# Reshaping a nanobody against a secreted Methylovorus protein

The starting design was a 113-residue nanobody (VHH) set against a secreted protein from Methylovorus, or possibly one domain of it. Every structure and binding outcome here was predicted, and nothing was measured.

Target: MKHSWLSAALIAAFLAPLHSQADNSSTAAVQLIEVEDADCAINDGKLITLTNTQPQSGKVVWVDRWYLDKQTADHTKHVLDVEHPSASLGCSITRAGNQHWTIYSVTDLPG

Starting nanobody: EVQLVESGGGVVQPGGSLRLSCVASRIRVRKTVMAWYRQTPGNQRDWLATILTKDNKDYADSVKGRFTVSRDNAKNTVYLQMNSLRPEDTALYYCRDLLDNYWGQGTLVTVSS

The two are predicted to dock like this:
Amino acid sequence: MKHSWLSAALIAAFLAPLHSQADNSSTAAVQLIEVEDADCAINDGKLITLTNTQPQSGKVVWVDRWYLDKQTADHTKHVLDVEHPSASLGCSITRAGNQHWTIYSVTDLPG
Amino acid sequence: EVQLVESGGGVVQPGGSLRLSCVASRIRVRKTVMAWYRQTPGNQRDWLATILTKDNKDYADSVKGRFTVSRDNAKNTVYLQMNSLRPEDTALYYCRDLLDNYWGQGTLVTVSS
């Protein structure tokens, strides 16, 4: 688990050290948010959403998926614009085990 | 079906205050991400404020320091407290469930002398 870079998580607003100065401001607008979901609750998990919390302008977000704390090949693109500010990623706990996501990049949508 | 109903709009003088309410039905405001927007004629809706499931709050620069979003989970209601109102704040104000993408009908705020 790469907890160090992270710090990013929830107190979101911002924990990151140095390398993330520009990334912090973009990442603060885009957050991974846990929500209660009946299907995910079957395995005591939560639904993980990727949400643009400041949706005045769109964002292009790439995320990586981690399964049992090992990075998978899943590297997915999400466009979070004014019309669709949130995307569901999946359950934090599946029958096969725990998973989580990290934000690889956030850039502004042209336009 | 989900309903979001805004109220509390009206006519107010510059420098005045209003509190808008957004009452939700068939969703729980504590379990979703709620936001406020406004719209002037001929323009797109502008985002103003967001309140997250854990009560973290974000504001557009144009309203930061003047507007406050809050939530009362027992009343299933989200509020927008608007202070130091200016004529450019005149608009139709909407609440929105960002996760499920539902909109309210809007409540009109007019700031004029």

Numbering is sequential along each chain rather than by an antibody scheme. Residues are the nanobody's unless assigned to the target.

In CDR1, Lys31 formed a salt bridge with target Glu36. In CDR2, Thr50 and Asp58 hydrogen-bonded to target Thr53, with framework Asp46 and Trp47 against the same loop. In CDR3, Arg96 and Asn101 bonded to the backbone of the target's Val82–Pro85 loop, while Leu98 and Leu99 added nonpolar contact.

Each mutant was built on, and compared with, the best design so far, called the template.

## 1. Position 58

Asp58 to Phe gave a large predicted gain and became the template. The aspartate's hydrogen bond to target Thr53 disappeared, while the ring kept the contact with target Gln54. A nonpolar surface probably suited this spot better than a carboxylate, which is costly to strip of water.

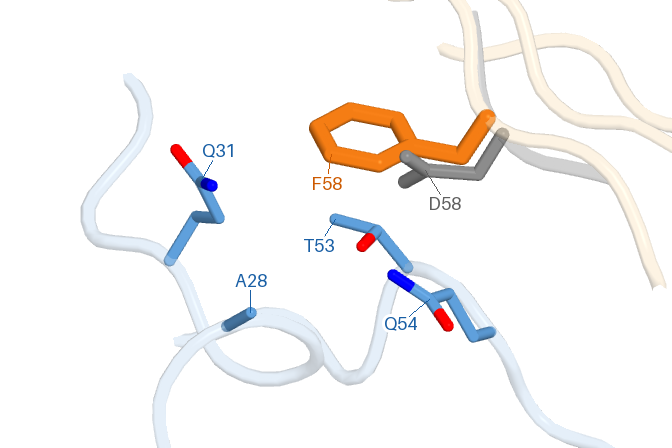
Asp58 to Phe near target Thr53 and Gln54, with the old side chain gray, the new one orange and target residues blue. The close-ups each come from a single predicted structure, whose polar contacts are dashed; the text follows the consensus of the predictions, so the two can differ.

## 2. Positions 33, 50, 96 and 99

Val33 to Ala, Thr50 to Leu, Arg96 to Ala and Leu99 to Ile were together strongly disfavored by the calculation. Leu50 could not hydrogen-bond to the backbone of target Thr53, and Ala96 no longer reached target Val82, Glu83 or Pro85. Losing both polar anchors may explain the result.

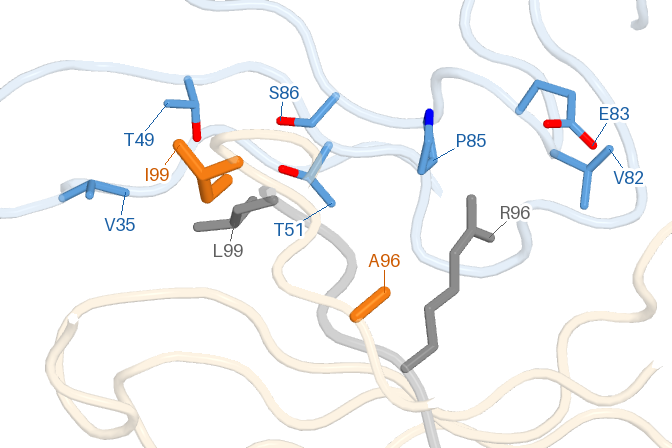
Leu99 to Ile and Arg96 to Ala near target Val35, Thr49, Val82 and Glu83.

## 3. Positions 58, 96, 98 and 99

Combining Phe58 to Gly, Arg96 to Asn, Leu98 to Phe and Leu99 to Gln was predicted to be very damaging. No reliable binding arrangement emerged. The mutations removed the ring beside target Gln54 and altered much of the CDR3 surface, so no single cause could be identified.

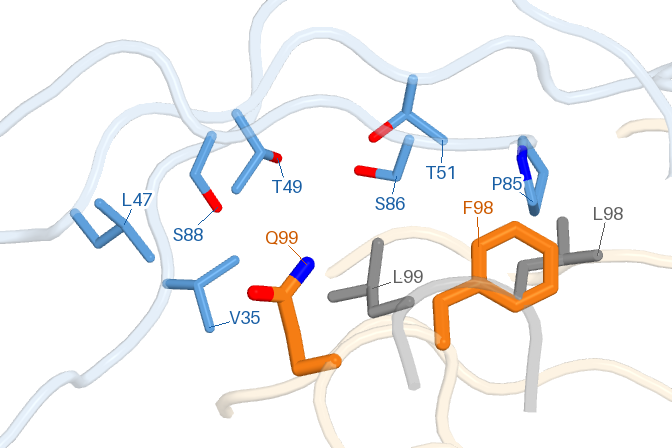
Leu98 to Phe and Leu99 to Gln near target Val35, Thr51 and Pro85.

## 4. Position 96

Arg96 to Trp produced a large predicted loss. The indole lay against target Pro55, Val82 and Pro85 but lacked arginine's hydrogen bonds to the Val82 and Glu83 backbone. Phe58 also lost target Gln54. Extra nonpolar contact apparently could not replace a flexible, charged donor.

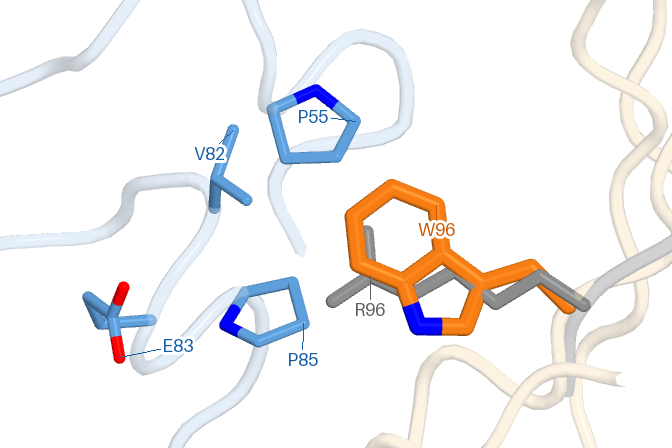
Arg96 to Trp among target Pro55, Val82, Glu83 and Pro85.

## 5. Position 31

Lys31 to Asn was favored by the calculation and carried forward. The salt bridge to target Glu36 gave way to a hydrogen bond with that residue's backbone, plus contact with target Val35. A short amide held close may be worth more than a charge pair on a mobile side chain.

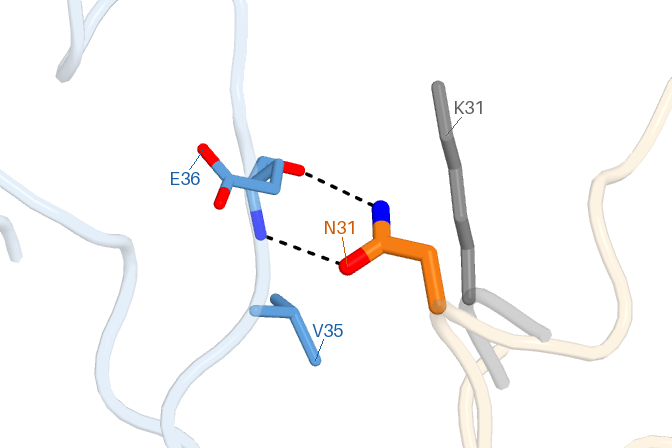
Lys31 to Asn beside target Val35 and Glu36.

## 6. Positions 31, 33, 50 and 99

For Asn31 to Val, Val33 to Tyr, Thr50 to Asn and Leu99 to His, the predicted effect was strongly negative. The mutant could not be placed with confidence. Valine cannot make Asn31's side-chain hydrogen bond, and tyrosine may have crowded target Ile33, but both explanations remained conjecture.

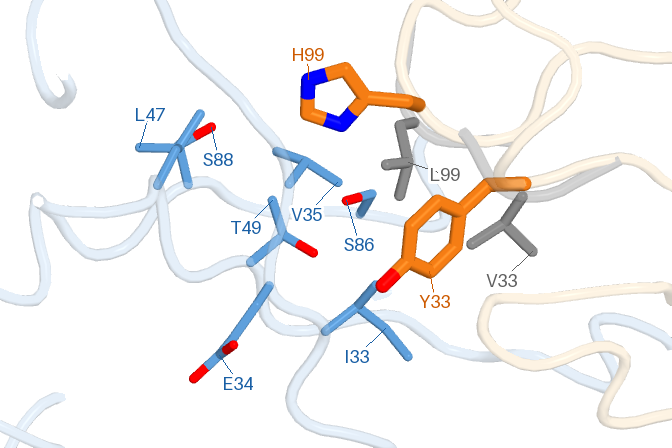
Leu99 to His and Val33 to Tyr, overlaid on the template's pose near target Ile33, Val35 and Thr49.

## 7. Positions 52, 53, 57 and 99

Leu52 to Thr, Thr53 to Pro, Lys57 to Ile and Leu99 to Ile were jointly computed to be favorable, and all entered the template. Thr52 kept contact with target Ile33, and Pro53 settled against it too. Ile99 moved from target Thr51 to Thr49, while Val33 picked up target Thr51. Ile57 made no lasting contact. Compact side chains may have fitted these strands better, though no mutation could be credited individually.

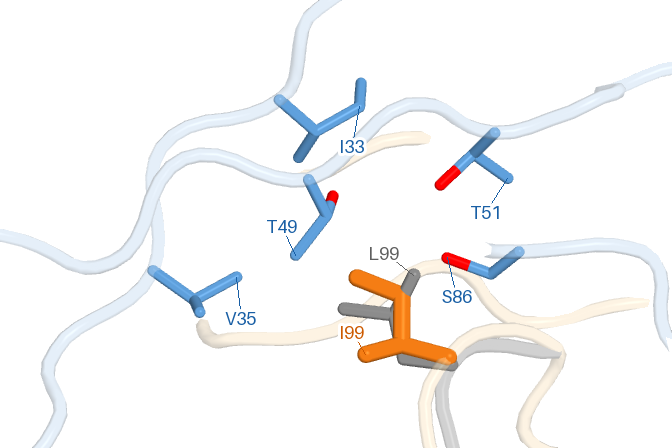
Leu99 to Ile near target Val35, Thr49 and Thr51.

## 8. Position 31

Asn31 to Leu was predicted to be highly damaging. Leucine still touched target Glu36 but lost the backbone hydrogen bond and the contact with target Val35. A new salt bridge from Lys54 to target Glu34 did not compensate. Since the two side chains are similar in size, the amide probably mattered.

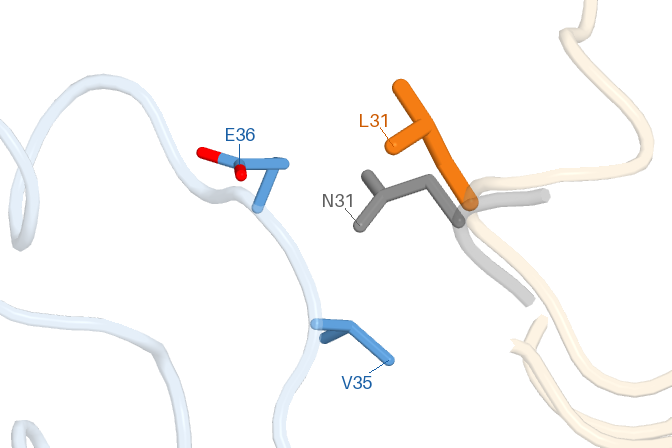
Asn31 to Leu beside target Val35 and Glu36.

## 9. Positions 33, 50, 52 and 58

Val33 to Ala, Thr50 to Phe, Thr52 to Gly and Phe58 to Val brought a predicted loss. Ala33 and Gly52 largely gave up target Ile33, and Phe50 lacked the hydrogen bond to target Thr53. The nanobody shifted, leaving Val58 against target Thr27 and breaking Arg96's bond to target Glu83.

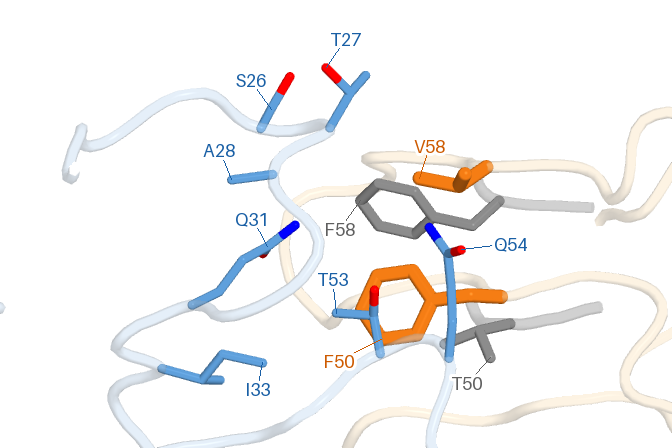
Phe58 to Val and Thr50 to Phe near target Thr27, Thr53 and Gln54.

## 10. Position 50

Thr50 to Leu alone was computed to be unfavorable. Leucine stayed against target Thr53 but had no hydroxyl for its backbone. The pose moved, and Asn31 lost target Val35, although framework Arg45 gained a salt bridge with target Glu83. The threonine likely helped keep the interface aligned.

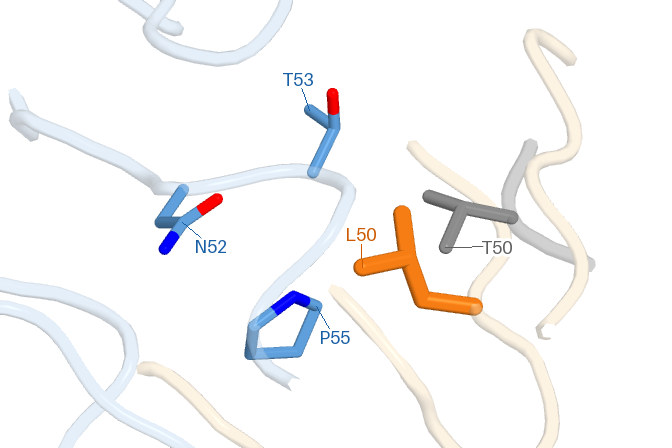
Thr50 to Leu near target Asn52, Thr53 and Pro55.

## 11. Positions 33, 56, 98 and 99

The calculation heavily disfavored the mutant carrying Val33 to Arg, Asn56 to Tyr, Leu98 to Ile and Ile99 to Met. Its placement on the target was uncertain. A long, charged arginine may have fitted poorly where valine had met target Ile33 and Thr51, but that mutation was not tested alone.

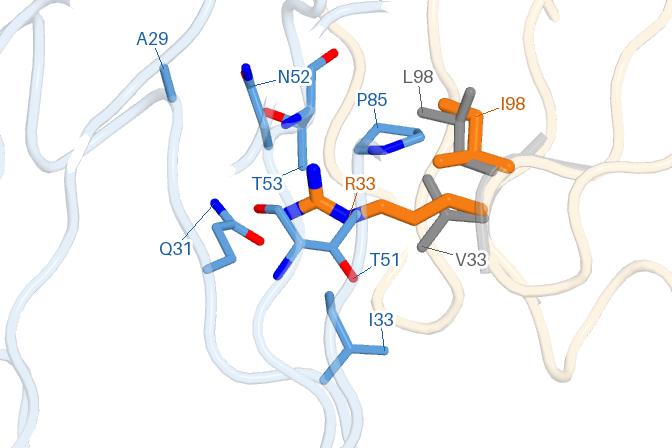
Val33 to Arg and Leu98 to Ile, overlaid on the template's pose near target Ile33, Thr51 and Pro85.

## 12. Positions 56, 58, 96 and 98

Asn56 to Met, Phe58 to Leu, Arg96 to Lys and Leu98 to Val were predicted to be tolerated, but with no clear gain the template stayed. Lys96 kept a hydrogen bond to the backbone of target Glu83. Met56 lay against target Gln31 and Thr53, while Leu58 and Val98 retained target Gln54 and Pro85, respectively. Similar chemistry at 58, 96 and 98 probably preserved the fit.

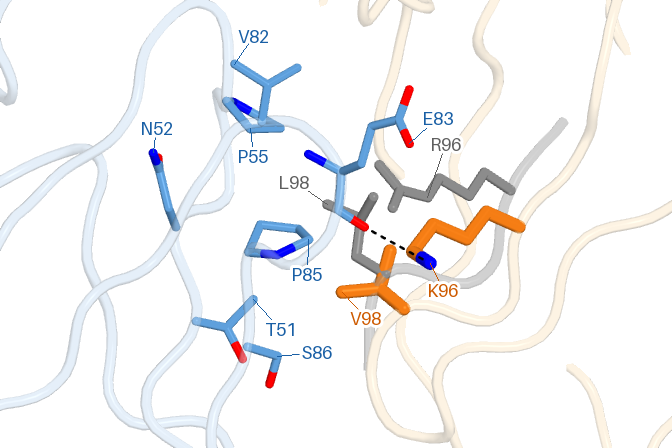
Leu98 to Val and Arg96 to Lys near target Pro55, Glu83 and Pro85.

## 13. Position 96

With Arg96 to Tyr, the predicted effect was sharply negative. Tyrosine touched target Pro85 but made neither of arginine's backbone hydrogen bonds, and Leu98 lost target Pro55. As with tryptophan, a rigid ring seemed unable to serve this loop as arginine or lysine had.

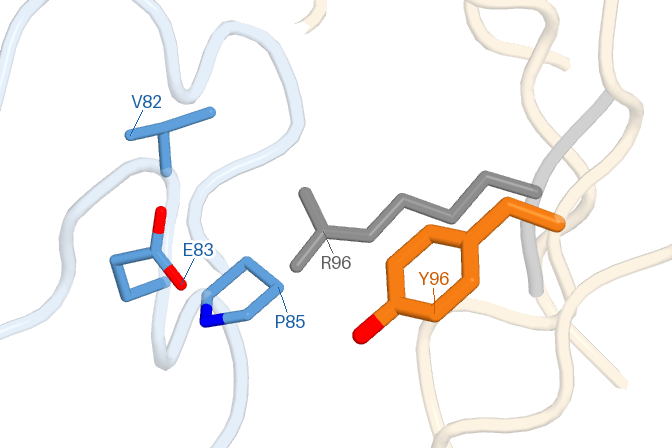
Arg96 to Tyr beside target Val82, Glu83 and Pro85.

## 14. Positions 31, 56, 58 and 101

Asn31 to Lys, Asn56 to Asp, Phe58 to Met and Asn101 to Ser added up to a predicted loss. Met58 kept the ring's contacts, and Lys31 restored the salt bridge to target Glu36. However, hydrogen bonds to target Gln31 and to the backbone of target Glu36 and Glu83 disappeared. The reversal at 31 plausibly contributed, given mutant 5.

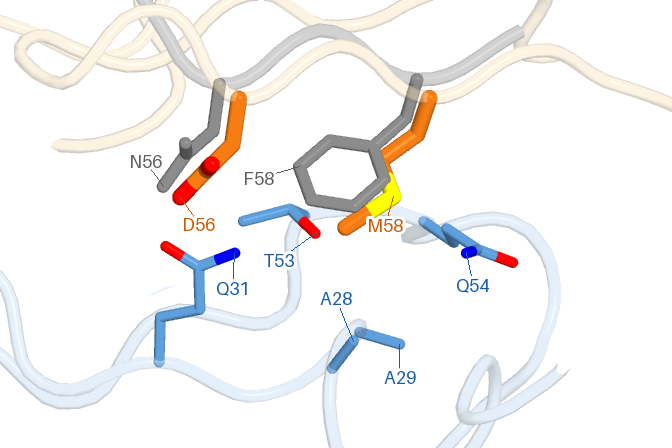
Phe58 to Met and Asn56 to Asp near target Gln31, Thr53 and Gln54.

## 15. Position 56

Asn56 to Tyr was computed to be about neutral and was not adopted. The ring only grazed target Gln31, where asparagine had formed a hydrogen bond. That bond therefore appeared dispensable, and this mutation alone was unlikely to explain mutant 11.

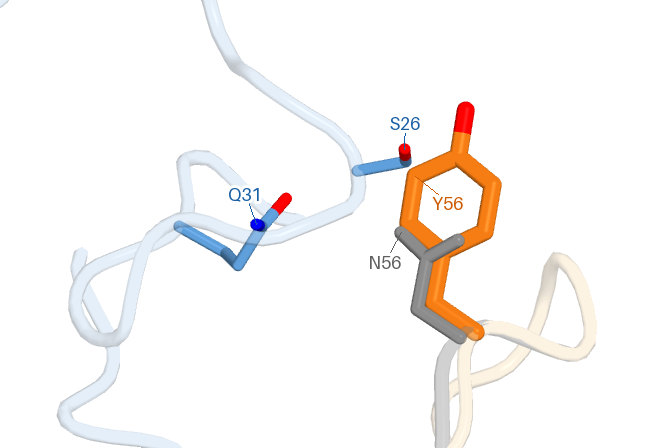
Asn56 to Tyr near target Ser26 and Gln31.

## 16. Positions 53, 56, 99 and 101

A large predicted loss followed Pro53 to Lys, Asn56 to Leu, Ile99 to Val and Asn101 to Lys. No dependable model of the complex resulted. The lysines replaced compact residues that had met target Ile33 and Glu83, but without a trustworthy pose the cause stayed unresolved.

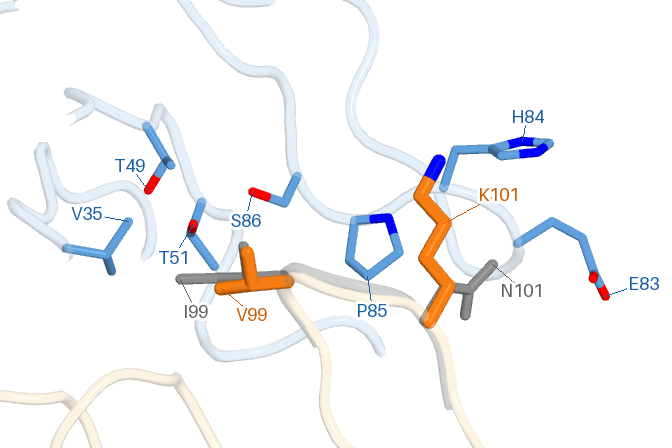
Ile99 to Val and Asn101 to Lys, overlaid on the template's pose near target Thr49, Glu83 and Pro85.

## What the predictions favor

Mutant 7 was the best design overall, with a confidently modelled interface and a large predicted gain over the start. It carried Lys31 to Asn, Leu52 to Thr, Thr53 to Pro, Lys57 to Ile, Asp58 to Phe and Leu99 to Ile.

Final nanobody: EVQLVESGGGVVQPGGSLRLSCVASRIRVRNTVMAWYRQTPGNQRDWLATITPKDNIFYADSVKGRFTVSRDNAKNTVYLQMNSLRPEDTALYYCRDLIDNYWGQGTLVTVSS

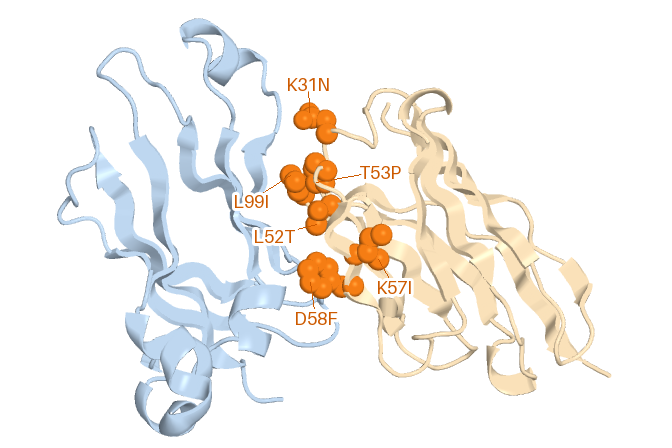
The final complex, with the target pale blue, the nanobody pale orange and side chains changed from the start as orange spheres.

The predictions favored side chains that hydrogen-bond to the target's backbone: Asn31 to target Glu36, Thr50 to target Thr53, and Arg96 to target Val82 and Glu83. Lysine at 96 was tolerated in combination. Asn101 also bonded to the backbone of target Glu83, but was never changed alone.

Around these anchors, the calculation preferred Phe58 to aspartate beside target Thr53 and Gln54. The best design also set Trp47 along target Gln54–Gln56, Leu98 against target Pro55 and Pro85, and Ile99 on target Thr49. Compact Val33, Thr52 and Pro53 covered target Ile33, though their individual contributions were not isolated. Position 56 appeared permissive.

The clearest things to avoid were leucine at 31 or 50 and aromatic rings at 96, each of which gave up hydrogen bonding to the target's backbone at a predicted cost.